Interviewer: The target is a DUF1499 domain-containing protein from Bacillaceae: MALSHVLVGIIKSFEETKENPKVPELKTRYYRKTRDKMIEIVQQTIKQKLPKWKLKKVDPERGEIVVSKGSSLMIITVFKMTGMQSAIDVYCSKDGFLGDFGTSYTNIQQFFKALHTEVQPEKGN

The starting minibinder is: MTANQRLEAIADIAEKHYANNRHLIYVTRALYYRALDKVSDDDDDEEVVIEFLEKLIAAFKNHPFSKEARDELLAVLQ

The predicted pose of the binder on its target:
Amino acid sequence: MALSHVLVGIIKSFEETKENPKVPELKTRYYRKTRDKMIEIVQQTIKQKLPKWKLKKVDPERGEIVVSKGSSLMIITVFKMTGMQSAIDVYCSKDGFLGDFGTSYTNIQQFFKALHTEVQPEKGN
Amino acid sequence: MTANQRLEAIADIAEKHYANNRHLIYVTRALYYRALDKVSDDDDDEEVVIEFLEKLIAAFKNHPFSKEARDELLAVLQ
């Protein structure tokens, strides 16, 4: 985790993954599973490993899984890549504070740590 | 239109006009889901819709809606 990214997390209320992030732990993750299989695995991971997160919505058409924990909301988006490959992006934000003191970053890391006990990513983390 | 339908329409308009800005799409989605939690069976849910739109405009202060987008949003409120 780069120091400047930690400081930005202190003053902002969100974090998100993308293809070329400044911090490698915020990269989009790729998996050798179909999109629908990955949606299933994500839901199983949340239920079994992240019980403090409550499931708000599963939108299979968007590939979107929405969970909340207190004032934090996490949107997990599963993309179809090629027939047997999928990708996951995660956005997390916290309502009610000027900054979240790194909570959204930590939430995303905890999600991927839990997910990766169930499935191995193809491209780095 | 119901409040739920208006919330969805507003979110869809924002996502369409900012399709190349993934961050703003996520911001829109997060605001939408938070607004959806506030919708009741009461016809007074117009306040929830207006609050959502106000928060969306505030979040987009550095990327203000084009005239076309504003016209589409106004049509949803009518």

Designer: All structures and binding changes here are computed predictions, not laboratory measurements.

Interviewer: I claim the E15N/A30V variant binds better than the starting design. Agree or disagree?

Designer: Disagree; it is predicted to bind worse. Val30 in binder helix 2 sits more snugly than alanine against target Leu73, Tyr91 and Ser93, but Asn15 in helix 1 gives up a salt bridge to target Arg62. Binder His23 also loses its hydrogen bond to target Glu16. Either mutation could be responsible, and the starting design remains the incumbent.

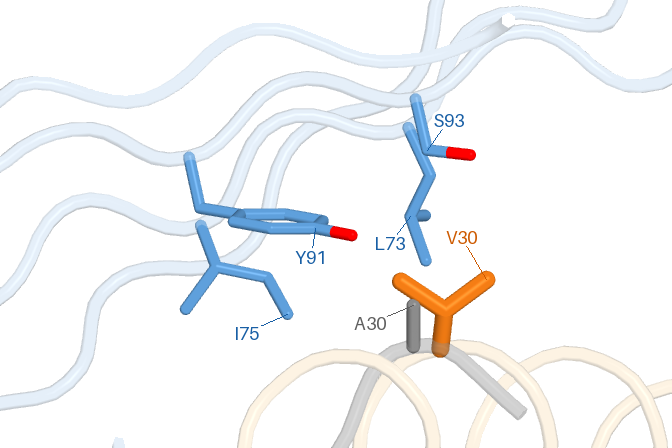
A30V is shown with the old side chain gray, the new one orange, and target Leu73, Ile75, Tyr91 and Ser93 blue. Throughout, dashed lines are the polar contacts of just the one model drawn; the text counts only contacts that most of the models share.

Interviewer: Consider Y26F/A30L. Does it raise, lower or preserve binding?

Designer: Preserves it, by prediction, so the incumbent stays. In helix 2, Phe26 keeps tyrosine's contact with target Tyr91 and adds Ile75 and Asp89. Leu30 settles against target Leu73, Tyr91 and Ser93, which alanine only grazes. Possibly offsetting this, binder Arg22 and Arg34 lose hydrogen bonds to the target's Thr17 backbone and Ser93, respectively.

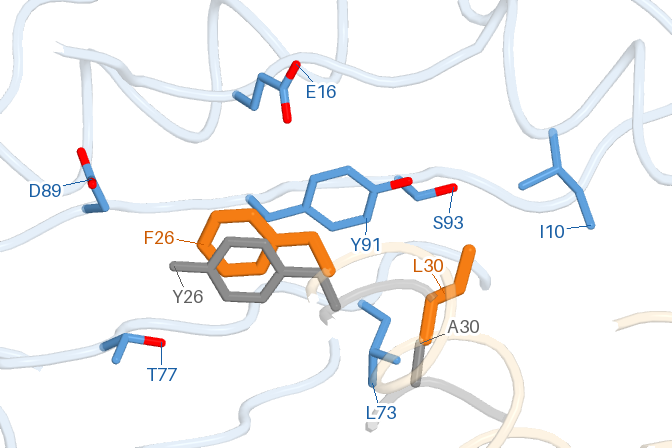
Y26F/A30L is shown with target residues including Leu73, Asp89, Tyr91 and Ser93.

Interviewer: I'm worried I57L/F65P might wreck binding. Should I be?

Designer: No, it is predicted to enhance it, and this variant becomes the incumbent. Neither binder position 57, in helix 3, nor 65, in a loop, touches the target consistently before or after. Binder Arg22 loses its hydrogen bond to the target's Thr17 backbone, so the contacts don't explain the gain.

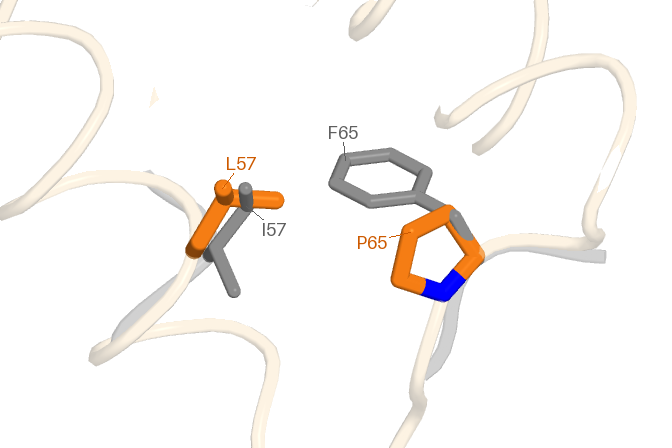
I57L/F65P is shown with no target residue close enough to draw.

Interviewer: My claim is that R22K improves on this incumbent. Agreed?

Designer: No, predicted binding is about equal. Arginine and lysine at this helix 2 position both form a salt bridge with target Asp89, suggesting that either positive group serves. The incumbent keeps Arg22.

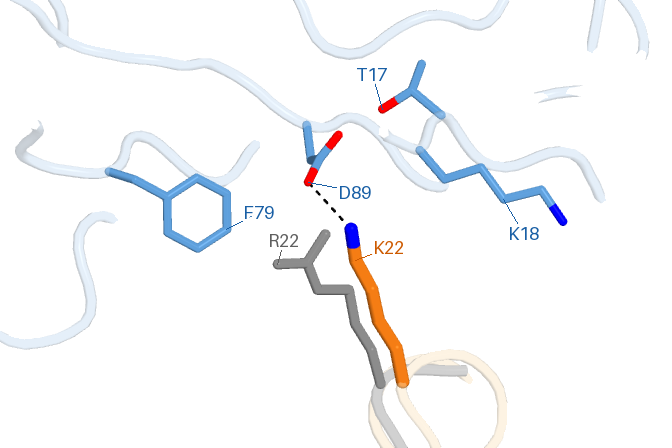
R22K is shown with target Thr17, Lys18, Phe79 and Asp89.

Interviewer: Take R22N/R34N. Does binding rise, fall or hold?

Designer: It falls sharply in the prediction, and the binder cannot be placed reliably. In the incumbent, Arg22 pairs with target Asp89. Arg34, also in helix 2, pairs with target Asp95, lies against Leu73, and hydrogen-bonds to Ser93 and the Ser71 backbone. Short, neutral asparagines probably cannot replace those interactions, though the two effects aren't separated. Neither mutation is kept.

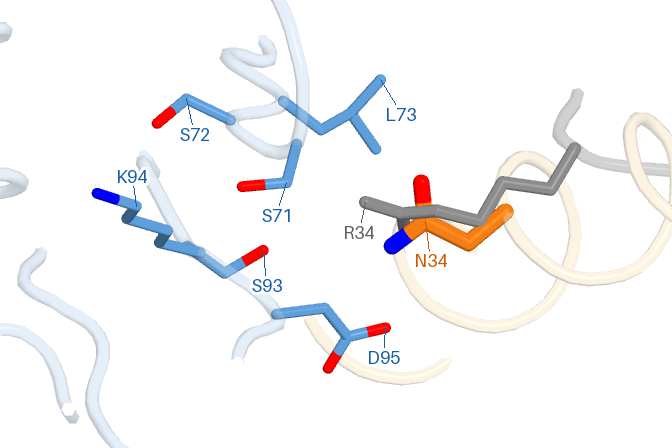
R34N is shown with target residues including Ser71, Leu73, Ser93 and Asp95.

Interviewer: Should I worry about Y33R?

Designer: Yes, binding is predicted to worsen greatly, with no trustworthy arrangement of the complex. Binder Tyr33, in helix 2, rests against target Lys57 and Val66 and hydrogen-bonds to Glu64. Arginine removes the ring and may put unwelcome positive charge near target Lys56 and Lys57. Tyr33 stays.

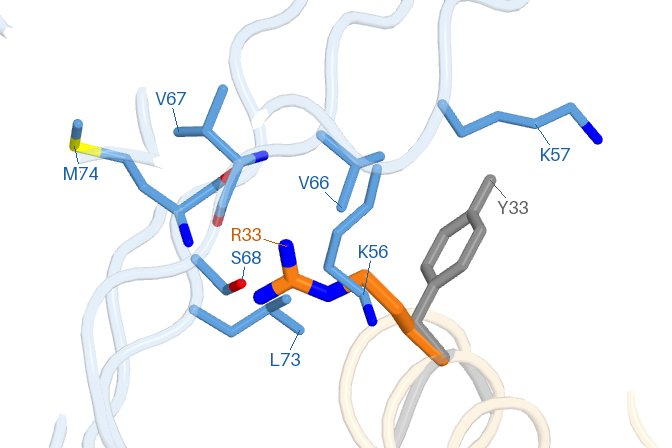
Y33R is laid onto the earlier design's pose, with target residues including Lys56, Lys57 and Val66.

Interviewer: Then I claim the opposite charge, Y33E, beats the incumbent. Agree or disagree?

Designer: Disagree; its predicted binding is also far worse, and its placement is uncertain. Since both charges fare badly, I infer that the ring's fit against target Val66 and Lys57 matters more than charge matching. The incumbent stands.

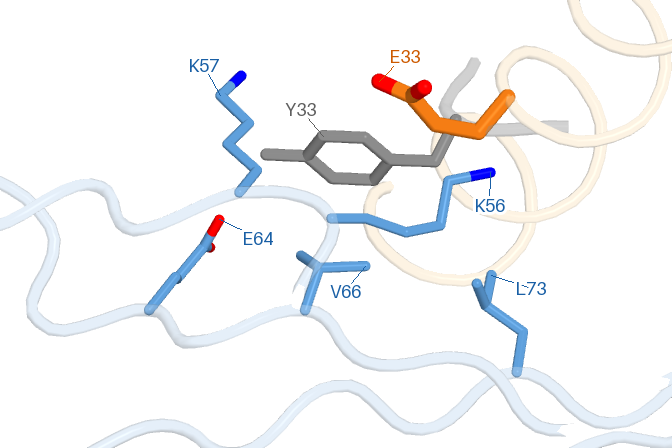
Y33E is shown with target Lys56, Lys57, Glu64, Val66 and Leu73.

Interviewer: Consider R29M. Does it strengthen, weaken or preserve binding?

Designer: Weakens it, as modelled. Binder Arg29, in helix 2, forms a salt bridge with target Glu64 while lying against the like-charged Arg62. Methionine touches target Glu64 and Ile75 but cannot pair charges, and binder Tyr33 loses its own hydrogen bond to Glu64. Those polar links seem to outweigh any repulsion, so Arg29 stays.

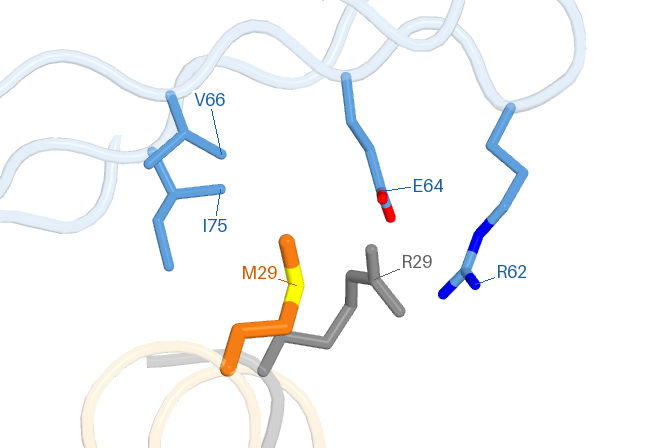
R29M is shown with target Arg62, Glu64, Val66 and Ile75.

Interviewer: I'm concerned R34Y could hurt binding. Is that justified?

Designer: Yes, a large loss is predicted. Tyrosine still touches target Leu73 and Asp95, and hydrogen-bonds to Ser93 and the Asp95 backbone. However, arginine's salt bridge and its bonds to the target's Ser71 and Ser93 backbones vanish, as does binder Tyr33's bond to target Glu64. The bulky ring may fit too awkwardly to compensate, and the variant is dropped.

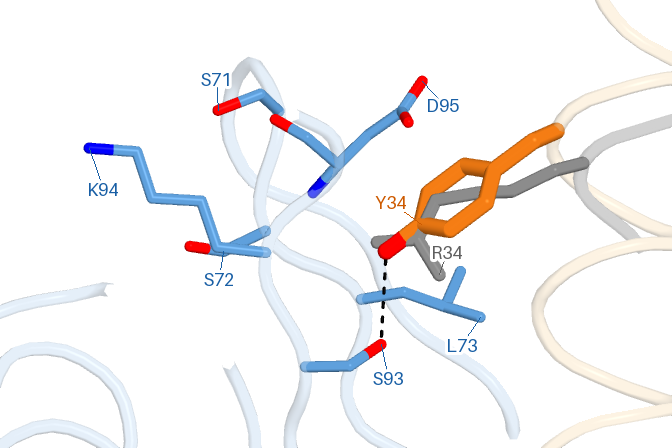
R34Y is shown with target residues including Ser71, Leu73, Ser93 and Asp95.

Interviewer: Suppose I claim Y26F alone binds better than the incumbent. Do you agree?

Designer: I agree, and the predicted gain is large. Tyrosine leans on target Tyr91, whereas phenylalanine also reaches Ile75, Thr77, Asp89 and Val90. Binder Arg22 gains contact with target Phe79 too. Removing the hydroxyl, which is costly to bury without a partner, probably lets the ring settle onto the strands. Earlier, A30L may have masked this benefit, although that variant also lacks I57L/F65P. Y26F joins the incumbent.

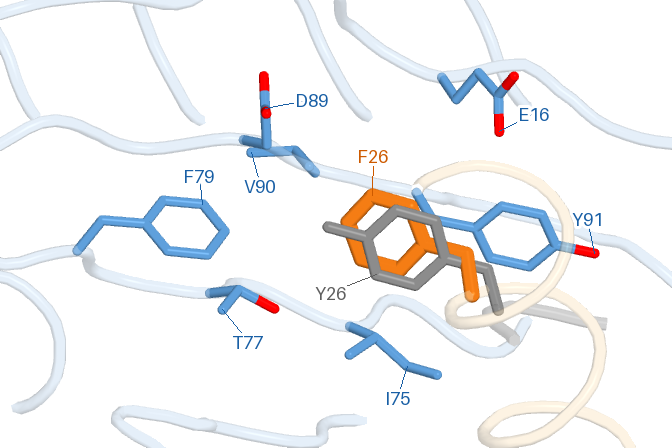
Y26F is shown with target residues including Ile75, Thr77, Asp89, Val90 and Tyr91.

Interviewer: What about R34L: does it raise, lower or preserve binding?

Designer: Lowers it substantially, according to the prediction. Leucine surrenders arginine's polar links to target Ser71, Ser93 and Asp95 and only brushes Leu73. It apparently gains too little packing in return, so the incumbent is unchanged.

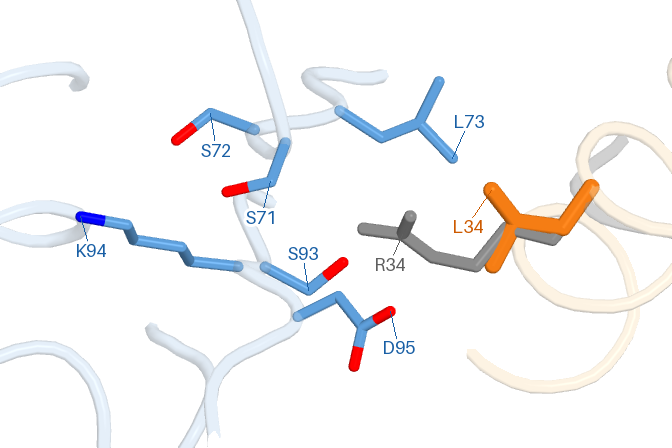
R34L is shown with target residues including Ser71, Leu73, Ser93 and Asp95.

Interviewer: Should I fear that A30E/Y33F spoils binding?

Designer: No, it seems to leave predicted binding alone. Phe33 retains contact with target Lys57 and Val66 but loses Glu64. Where Ala30 simply touches target Tyr91, Glu30 adds contact with Leu73 and hydrogen bonds to Tyr91 and Ser93. This supports the ring's importance at binder position 33, though Glu30 could be compensating for the missing hydroxyl. Neither mutation is carried forward.

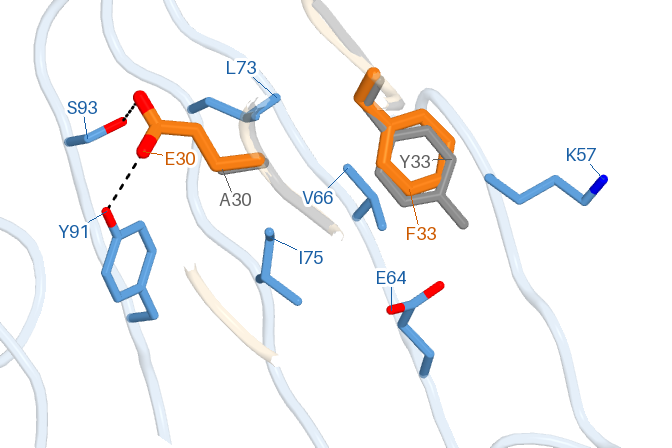
A30E/Y33F is shown with target residues including Lys57, Glu64, Val66, Tyr91 and Ser93.

Interviewer: I claim F26M/R34H is a better binder than the incumbent. Agree or disagree?

Designer: Disagree; it is computed to bind far worse. Of Phe26's target partners, methionine keeps only Tyr91. His34 touches target Leu73, Lys94 and Asp95 and hydrogen-bonds to Ser93, but lacks arginine's salt bridge. Binder Asp12 and Arg22 also lose their salt bridges to target Arg62 and Asp89, respectively. Both mutations may contribute, and both are discarded.

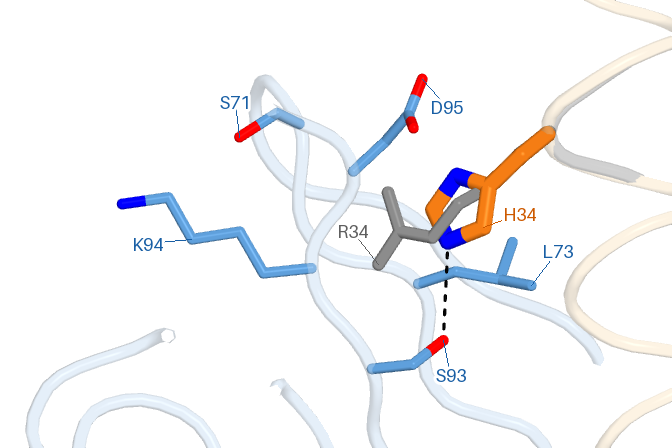
R34H is shown with the old binder laid onto the new pose, beside target Ser71, Leu73, Ser93, Lys94 and Asp95.

Interviewer: Consider F26E/D37A. Which way does binding move, if at all?

Designer: Steeply down in the prediction, leaving no dependable pose. Glu26 would put a charge on a largely hydrophobic patch beside the target's negative Asp89. Ala37, in helix 2, cannot keep aspartate's salt bridge to target Lys56. Either could be damaging, and the incumbent remains.

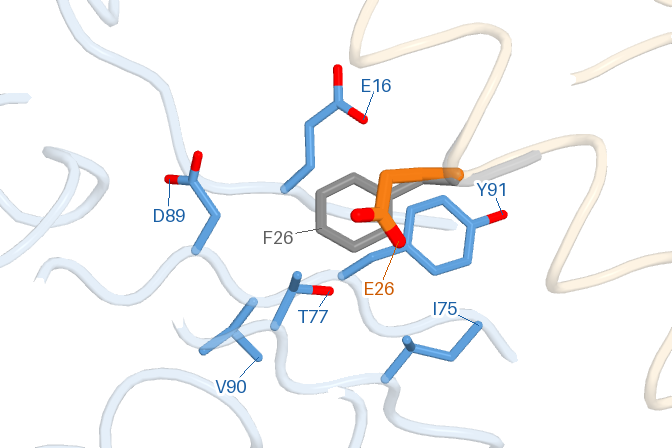
F26E is laid onto the earlier design's pose, with target residues including Ile75, Asp89 and Tyr91.

Interviewer: I'm worried R34I might wreck binding. Should I be?

Designer: No, binding is predicted to improve, and R34I enters the incumbent. Isoleucine trades arginine's polar network for packing against target Leu73, Ile75, Tyr91 and Ser93. The binder shifts: its Arg22 switches from target Asp89 to Glu19, its His23 trades target Phe14 for Lys18, and its Phe26 reaches target Phe79, while its Asp12 releases target Arg62. Isoleucine branches nearer the backbone than leucine, which may let it fit where leucine doesn't.

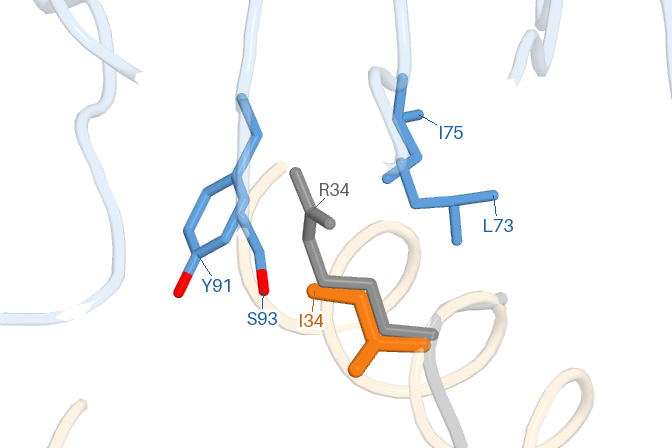
R34I is shown with the old binder laid onto the new pose, beside target Leu73, Ile75, Tyr91 and Ser93.

Interviewer: I claim R29N improves on that incumbent. Do you agree?

Designer: I disagree; predicted binding is far worse, and the binder has no clear placement. Neutral asparagine cannot reproduce Arg29's salt bridge with target Glu64 and is probably too short to offer even methionine's packing. Arg29 is retained.

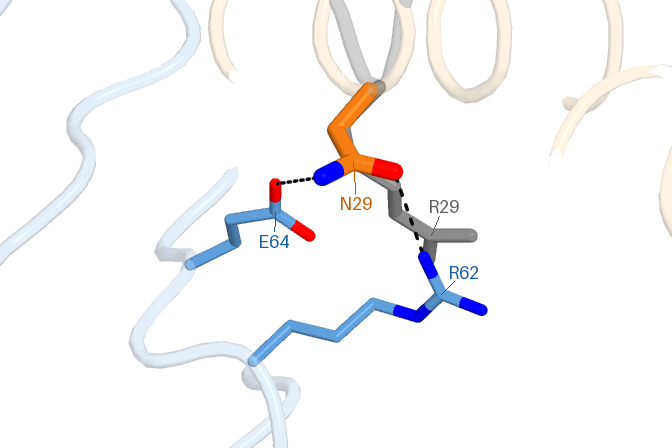
R29N is shown with target Arg62 and Glu64.

Interviewer: Which design is best overall?

Designer: The one carrying Y26F/R34I/I57L/F65P, which has a confidently modelled interface and is predicted to bind far better than the start: MTANQRLEAIADIAEKHYANNRHLIFVTRALYYIALDKVSDDDDDEEVVIEFLEKLLAAFKNHPPSKEARDELLAVLQ

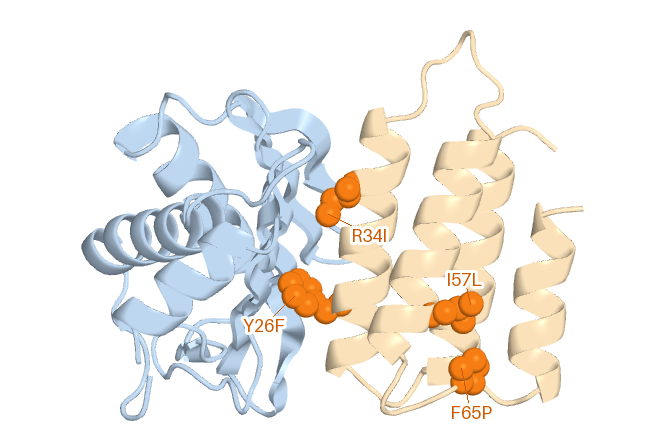
The final complex is shown with the target pale blue, the binder pale orange, and side chains that differ from the start as orange spheres.

Interviewer: What does this target want from a binder?

Designer: The predictions favor binder helix 2 lying against the target's strands, with phenylalanine at 26 over target Thr77, Phe79 and Tyr91, arginine at 29 paired with target Glu64, and an aromatic ring at 33 against target Val66. At binder position 34, shape seems to count beyond hydrophobicity: isoleucine does best, arginine is workable, and leucine and tyrosine do poorly.

Around that core, binder position 22 accepts arginine or lysine, at least before the shift, and Ala30 suffices, with larger residues seen only in combinations. Binder Glu15, His23 and Asp37 keep polar links to target Arg62, Glu16 and Lys56, respectively, though no variant isolates their value. The predictions argue against removing the positive charge at 29, putting either charge at 33 and, less certainly, giving up the ring at 26.